# Fitting a helical minibinder to a Myroides acetyltransferase

This site poses a problem of mixed chemistry. Its strands and loops present isoleucine, valine, leucine and proline alongside threonines, charged side chains and exposed backbone. Covering nonpolar groups releases ordered water, but burying a polar group without a partner costs energy, and a binder has to balance the two.

The target is an acetyltransferase from Myroides, possibly a single domain of it: MLVVGAGGFAKELLQVLEFNNEYKNIVFFDNVNEHNLVIGNKYTVLKNDEQCEEYFRNSDYSFSLGIGNGVIRHKLSSKFALMNGILISIISKKAEIGNHVEIGEGATILAGAIISNSAKIGRGLLMYYNAIITHDCEIGDFVELSPGATILGRVKIGDFTHVGANATVLPDIVIGNNTIIAAGAVVTKNVPDNCVAIGIPAKIIKKE

The starting binder has 73 residues and three helices: SESEEEREDEEEMRRLLEEFFEKHRERIEEFFRKHGKFDPKSFAEFQEKMLKDDKLSRRAMEILMRMKRRLSR

This is the structural model for those sequences.
Amino acid sequence: MLVVGAGGFAKELLQVLEFNNEYKNIVFFDNVNEHNLVIGNKYTVLKNDEQCEEYFRNSDYSFSLGIGNGVIRHKLSSKFALMNGILISIISKKAEIGNHVEIGEGATILAGAIISNSAKIGRGLLMYYNAIITHDCEIGDFVELSPGATILGRVKIGDFTHVGANATVLPDIVIGNNTIIAAGAVVTKNVPDNCVAIGIPAKIIKKE
Amino acid sequence: SESEEEREDEEEMRRLLEEFFEKHRERIEEFFRKHGKFDPKSFAEFQEKMLKDDKLSRRAMEILMRMKRRLSR
Repeated sequence: MLVVGAGGFAKELLQVLEFNNEYKNIVFFDNVNEHNLVIGNKYTVLKNDEQCEEYFRNSDYSFSLGIGNGVIRHKLSSKFALMNGILISIISKKAEIGNHVEIGEGATILAGAIISNSAKIGRGLLMYYNAIITHDCEIGDFVELSPGATILGRVKIGDFTHVGANATVLPDIVIGNNTIIAAGAVVTKNVPDNCVAIGIPAKIIKKE
Repeated sequence: SESEEEREDEEEMRRLLEEFFEKHRERIEEFFRKHGKFDPKSFAEFQEKMLKDDKLSRRAMEILMRMKRRLSR
């Protein structure tokens, strides 16, 4: 299985991969860092597209997203799909997924994360340690929930939105696309597209 | 029921935080005028003092922590 990205986040993903112990022939890809030819002291880092195409032909077509930024995750998912890669989700065995949950392809869900009953989630979700999505939430594509972020009931979150560490979104809130909820914020009112919400209670400012 | 208690906590926390914001609106808005629109570290430090010294925010945070404990069981 090819992990796209070999930086700090890829090391977090590697921990899930090793704990779950369900993946074979793990390799990484990183064409930005010139010096990382090996990760975790044993996994090869591929450096170009030709190596990735050769890997797919000789091993398997499965790939996962080892990058945290949602826009980059979307771009890389598309690039490797064009190479006939098959985007898979990586979900920690220490995460809890409730009944009637729908999750799109390419999710990355770390230990302690919780998704409750009847949540509907798009493609490319990233949930860090102990992040929580509660009942009946609707989450868009390539959303990122940082460690301890808590999304309360019936919340709607748009595409490419990032909810910062230990932030809380109160029930029935609608958050737009391409928006940042700052770490520690408590969101008590709807947040438009292309905004930053910060503080307790969160104040909305336009994204630059 | 447990479901009703959760709704009451959510409503009370929302009311407390809204009242806290109205009480401190001018100070919060002045902070943003002086420090620009996006400096989360400076704002977090500014609000930390305000949150600790106010009964409304302390009560709201107690409710929030109770709600979070229920979710993490």

All structures and effects here come from computation, not from experiment. Each mutant is made from, and compared with, the best design so far, called the baseline. Mutated residues always belong to the binder.

## 1. Positions 20 and 38

Changing phenylalanine 20 to leucine and phenylalanine 38 to alanine is predicted to destabilize the complex. Phe20, in helix 1, only grazes target Ile200 and Pro201, while Phe38, in a loop, covers target Val196 and Ile205. The mutant cannot be placed reliably. Alanine probably leaves that nonpolar patch exposed, although either mutation could contribute.

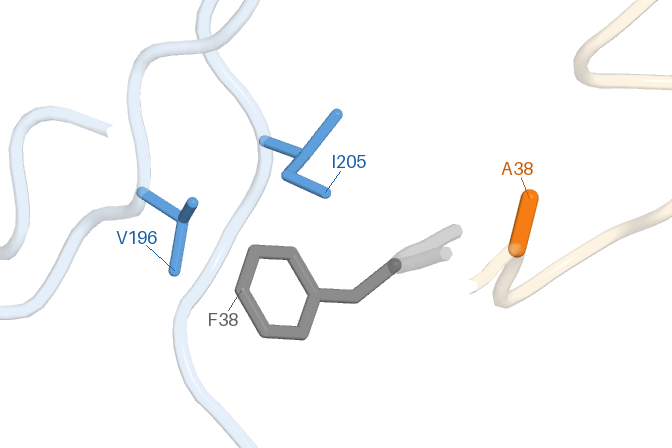
Phenylalanine 38 to alanine near target Val196 and Ile205, overlaid on the baseline pose, with the old side chain gray, the new one orange and target residues blue. In every panel, a dashed line is a polar contact in that particular model; the description keeps to bonds found in a majority of the models.

## 2. Position 29

Mutating glutamate 29 to aspartate gives a predicted loss. This helix 1 residue has no stable contact with the target, and the mutant's position is uncertain, so contacts do not explain the result. Aspartate's lower helix propensity is one possible cause.

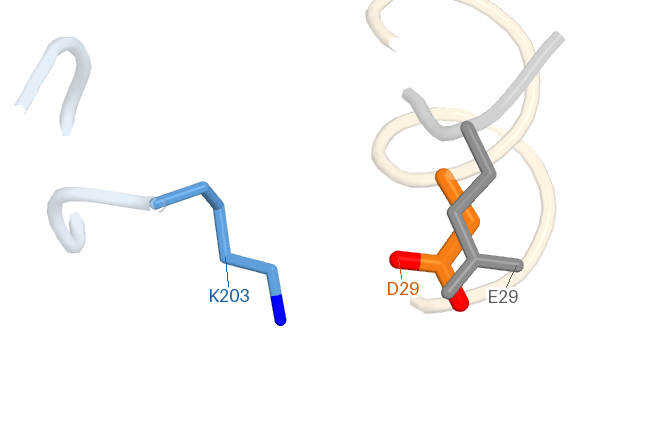
Glutamate 29 to aspartate, shown with target Lys203.

## 3. Positions 47 and 48

With glutamine 47 to isoleucine and glutamate 48 to alanine, both in helix 2, predicted affinity decreases sharply. Gln47 hydrogen-bonds to the backbone of target Ile200, whereas Glu48 has no regular partner on the target. No dependable binding mode emerges. Isoleucine cannot make that hydrogen bond, so it is the likelier cause.

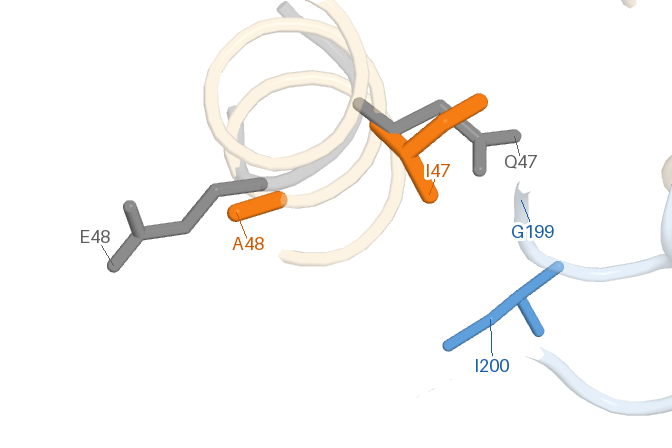
Glutamine 47 to isoleucine and glutamate 48 to alanine, overlaid on the baseline pose beside target Gly199 and Ile200.

## 4. Positions 18 and 43

Glutamate 18 to serine, together with phenylalanine 43 to tyrosine, is predicted to destabilize the complex. Glu18 in helix 1 brushes target Lys189, and Phe43 in helix 2 lies against target Ile198 and Gly199. The new arrangement is unresolved. Serine gives up a charge near a lysine and tyrosine brings a hydroxyl to a nonpolar contact, either of which might hurt.

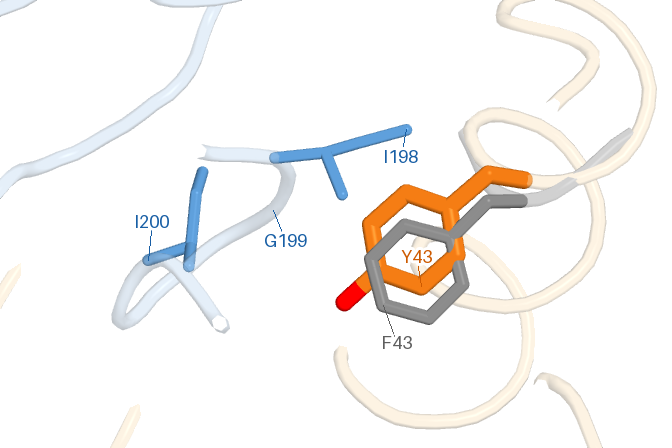
Phenylalanine 43 to tyrosine, overlaid on the baseline pose with target Ile198, Gly199 and Ile200.

## 5. Positions 17 and 71

A large predicted loss follows from leucine 17 to isoleucine and leucine 71 to isoleucine. Leu17 in helix 1 nestles among target Val186, Ile200 and Pro201, and Leu71 in helix 3 meets target Thr134. The model finds no convincing placement for the mutant. Isoleucine is as large as leucine but branches closer to the backbone, so shape may matter at one or both positions.

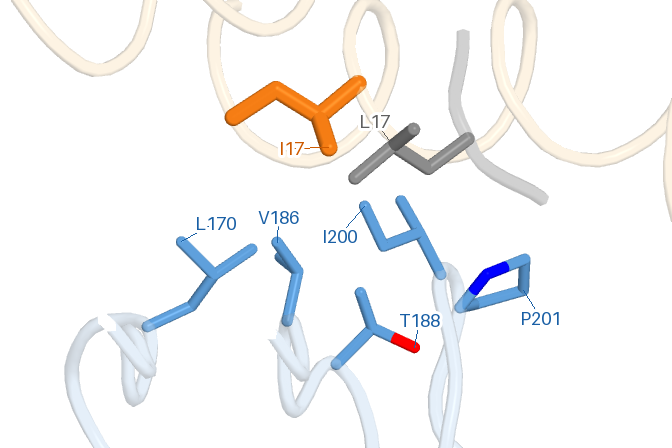
Leucine 17 to isoleucine among target Leu170, Val186, Thr188, Ile200 and Pro201.

## 6. Positions 47 and 71

Predicted affinity decreases with glutamine 47 to arginine and leucine 71 to alanine. The original residues supply the hydrogen bond to target Ile200 and the contact with target Thr134, and the mutant's contacts cannot be read reliably. Arginine can donate hydrogen bonds, but its length and charge may suit this spot poorly. The alanine's share is unknown.

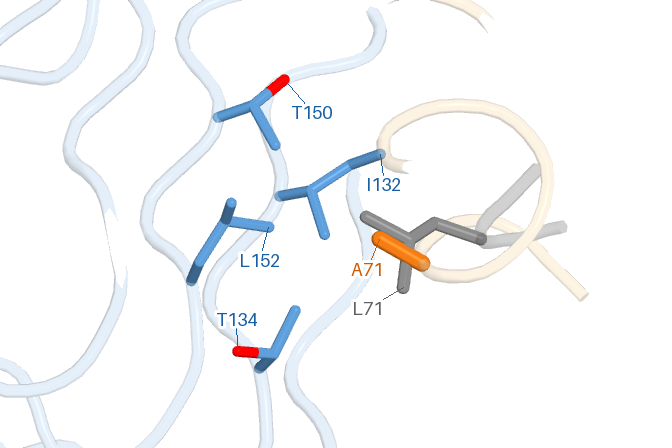
Leucine 71 to alanine facing target Ile132, Thr134, Thr150 and Leu152.

## 7. Position 10

Changing glutamate 10 to threonine is predicted to stabilize the complex. Both side chains rest against target Pro171 from helix 1, and a small, uncharged threonine plausibly suits the proline ring better than a carboxylate does. Elsewhere, binder Glu18 gains a hydrogen bond to target Thr188 and a salt bridge with Lys189, while binder Phe38 reaches target Ala182. Thr10 joins the baseline.

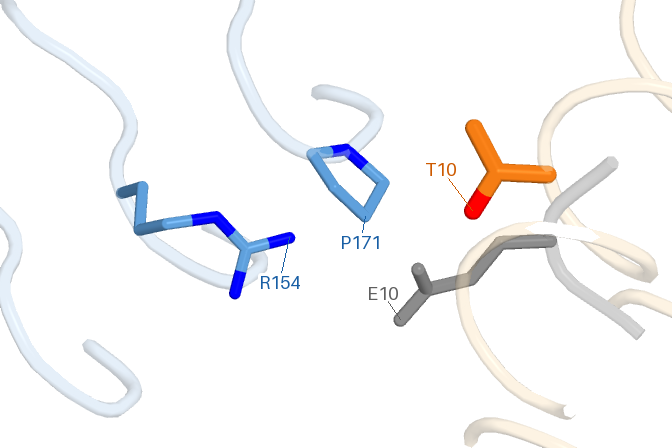
Glutamate 10 to threonine beside target Arg154 and Pro171.

## 8. Positions 41 and 47

Combining lysine 41 to aspartate with glutamine 47 to isoleucine produces a large predicted loss. Lys41 in helix 2 makes no lasting target contact, and the mutant has no well-defined position. As in mutant 3, removing the amide that bonds to target Ile200 is the obvious suspect, though the charge reversal could add to it.

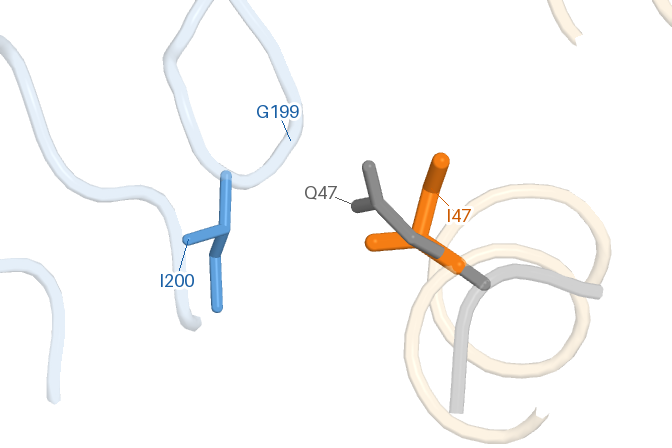
Glutamine 47 to isoleucine, overlaid on the baseline pose near target Gly199 and Ile200.

## 9. Positions 13 and 44

With methionine 13 to valine and alanine 44 to glycine, predicted affinity increases substantially. Valine keeps methionine's contact with target Leu170 from helix 1, and position 44 in helix 2 has no consistent target contact before or after. In helix 3, Leu64 now reaches target Val186 and Leu71 reaches target Leu152. The smaller residues may let the helices settle more snugly, but their effects cannot be separated. Both are carried forward.

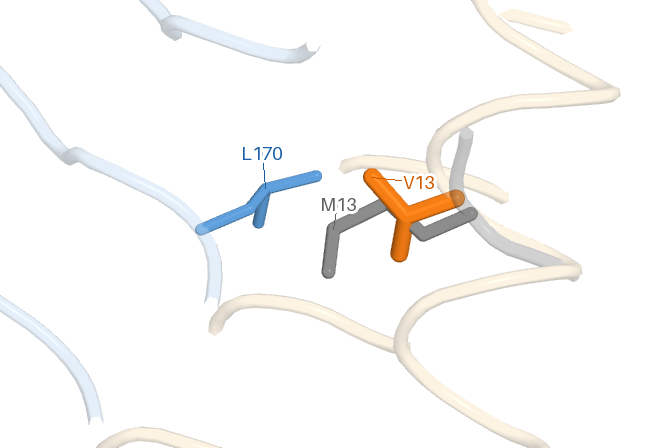
Methionine 13 to valine next to target Leu170.

## 10. Positions 3 and 17

Serine 3 to alanine plus leucine 17 to alanine is predicted to destabilize the complex strongly. Ser3, at the start of helix 1, lies outside the interface, while Leu17 fills the space between target Val186, Ile200 and Pro201. No trustworthy model of the complex results, but a lone methyl group would probably leave a gap there.

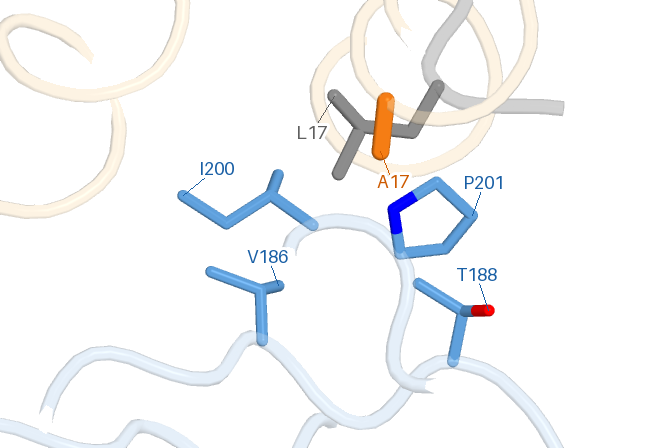
Leucine 17 to alanine with target Val186, Thr188, Ile200 and Pro201.

## 11. Positions 17 and 71

Pairing leucine 17 to alanine with leucine 71 to alanine causes a steep fall in predicted affinity. Ala17 still meets target Ile200 and Pro201 but misses Val186. Ala71 only skims target Ile132, Thr134 and Leu152, the last two of which leucine covered. Binder Met67 picks up Leu152, but Gln47 loses its hydrogen bond to the target backbone. Thinner packing may therefore disturb polar contacts on another helix.

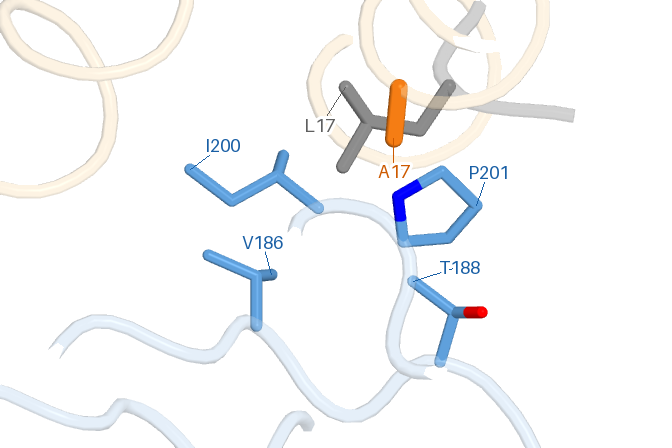
Leucine 17 to alanine opposite target Val186, Thr188, Ile200 and Pro201.

## 12. Positions 21 and 39

The mutant carrying phenylalanine 21 to valine and aspartate 39 to leucine shows a large predicted loss. Phe21 in helix 1 leans on target Pro201 and Lys203, and Asp39 in the loop makes slight contact with target Ile198. The mutant's placement is unclear. Valine may be too short to replace the ring's packing, or the loss of Asp39 just before helix 2 may remove a helix cap.

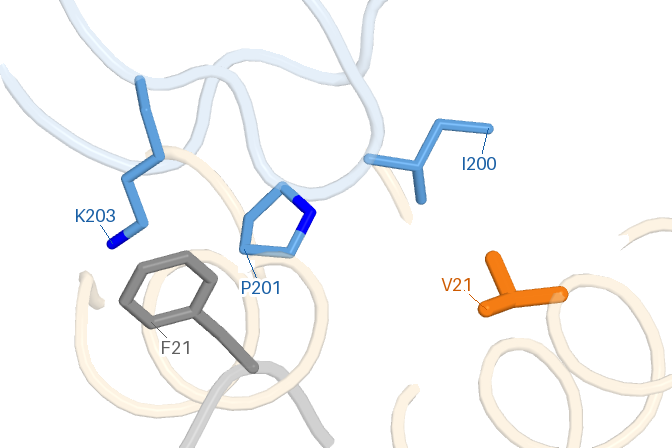
Phenylalanine 21 to valine, overlaid on the baseline pose by target Ile200, Pro201 and Lys203.

## 13. Positions 21 and 43

Predicted affinity decreases markedly for phenylalanine 21 to leucine with phenylalanine 43 to tryptophan. Leu21 keeps target Pro201 but loses Lys203, which binder Phe32 now touches. Trp43 retains target Ile198 and Gly199. Meanwhile, binder Glu18 loses its salt bridge with Lys203, and Phe38 leaves target Val196. The bulkier indole may displace its neighbours, or leucine may support the lysine less well.

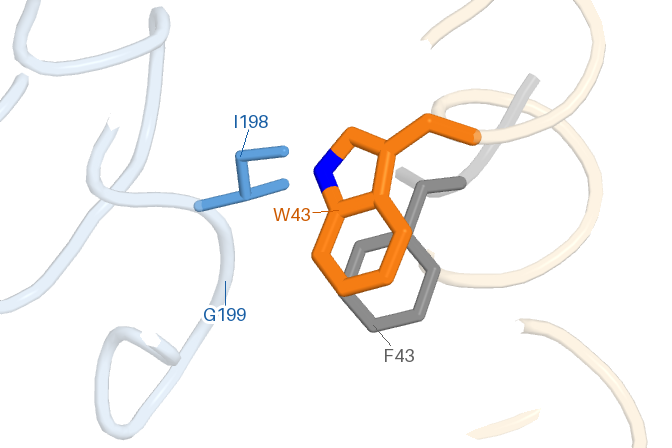
Phenylalanine 43 to tryptophan against target Ile198 and Gly199.

## 14. Positions 21 and 71

Phenylalanine 21 to aspartate with leucine 71 to alanine leaves predicted affinity essentially unchanged. Asp21 stays against target Pro201 and forms a salt bridge with Lys203, while binder Glu18 loses its bridges to both Lys189 and Lys203. Ala71 keeps only faint contacts around target Thr134 and Leu152. Binder Pro40 and Met61 gain packing against target Ile198 and Ile200, respectively.

These changes appear to cancel, and the baseline stays as it is. Tolerance of Ala71 here suggests that the other mutations account for much of the predicted loss in mutants 6 and 11.

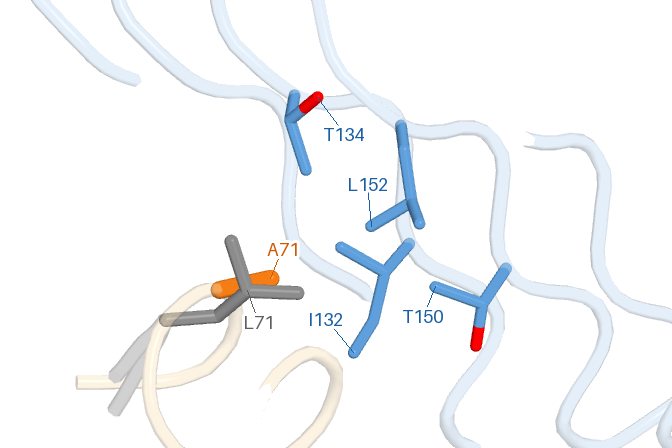
Leucine 71 to alanine near target Ile132, Thr134, Thr150 and Leu152.

## 15. Positions 13 and 40

Introducing valine 13 to tryptophan and proline 40 to valine is predicted to destabilize the complex severely. Val13 contacts target Leu170, and Pro40, at the start of helix 2, lightly touches target Ala182 and Ile198. The new contacts are undetermined. Tryptophan may overfill a space that accepts methionine or valine, and removing proline could also alter the start of the helix.

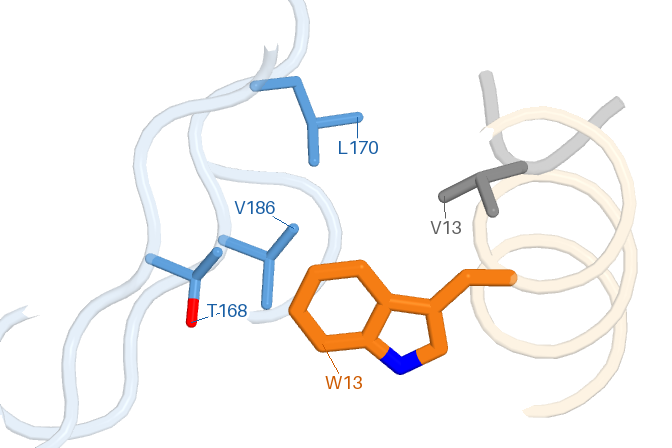
Valine 13 to tryptophan beside target Thr168, Leu170 and Val186.

## 16. Position 47

On its own, glutamine 47 to leucine gives a large predicted loss. Leucine lies against target Gly199 but cannot hydrogen-bond to the Ile200 backbone, and binder Phe38 loses target Val196. This single mutation supports the inference from the isoleucine and arginine mutants that the position needs a polar group with the right reach and geometry.

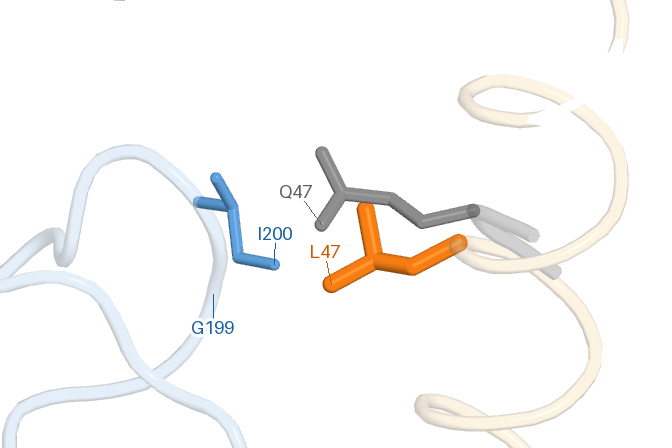
Glutamine 47 to leucine alongside target Gly199 and Ile200.

## 17. Positions 18 and 71

After glutamate 18 to methionine and leucine 71 to methionine, predicted affinity decreases greatly. Glu18 hydrogen-bonds to target Thr188 and pairs with Lys189 and Lys203, whereas Met18 holds no persistent contact. Binder Phe21 also loses Lys203. Met71 preserves leucine's contacts with target Thr134 and Leu152, which points to position 18 as the likelier cause. A new hydrogen bond from binder Glu6 to target His135 and contact between binder Met61 and target Ile200 do not compensate.

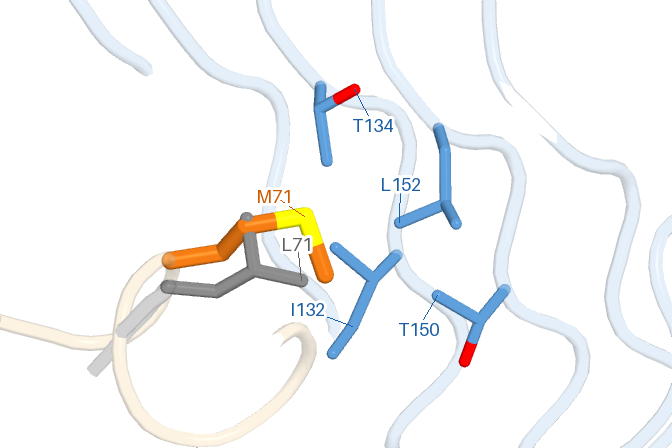
Leucine 71 to methionine with target Ile132, Thr134, Thr150 and Leu152.

## What the target wants from a binder

The best design is mutant 9, which carries Thr10, Val13 and Gly44. It has a confidently modelled interface and a large predicted gain over the start: SESEEEREDTEEVRRLLEEFFEKHRERIEEFFRKHGKFDPKSFGEFQEKMLKDDKLSRRAMEILMRMKRRLSR

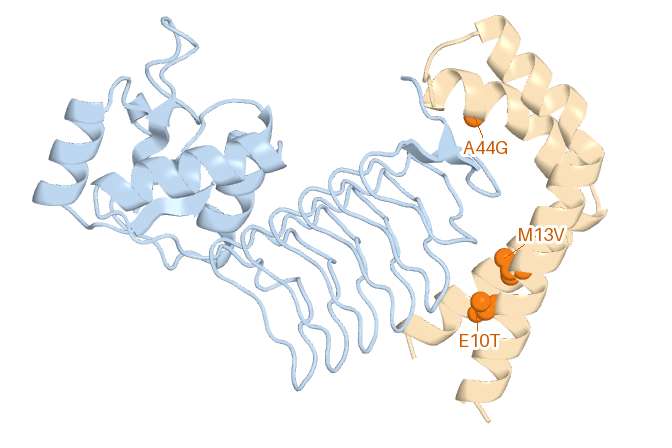
The final complex, with the target pale blue, the binder pale orange and side chains that differ from the start as orange spheres.

The predictions favor a nonpolar core with leucine at binder position 17, against target Val186, Ile200 and Pro201. Binder Phe32, Phe38 and Phe43 cover the surface around target Ile198, with Leu51 on target Ile200 and Leu64 on Val186. Compact side chains suit target Leu170 and Pro171: threonine at position 10 and valine at 13, the latter favored only in combination with Gly44.

They also favor specific polar partners, above all Gln47 for the backbone of target Ile200, and an acidic residue near target Lys189 and Lys203, supplied by Glu18. Position 21 can meet Lys203 with an aromatic ring or, alongside Ala71, with aspartate. Binder Glu6, Arg14 and Lys68 bond to target Arg154, the Thr188 backbone and Thr168, respectively, but are never varied.

The clearest thing to avoid is a hydrophobic residue at position 47. Paired mutations also argue, less directly, against shrinking or reshaping Leu17, truncating Phe38, enlarging Phe43, placing tryptophan at 13, using valine or leucine at 21, and removing the charge at 18 without a replacement nearby.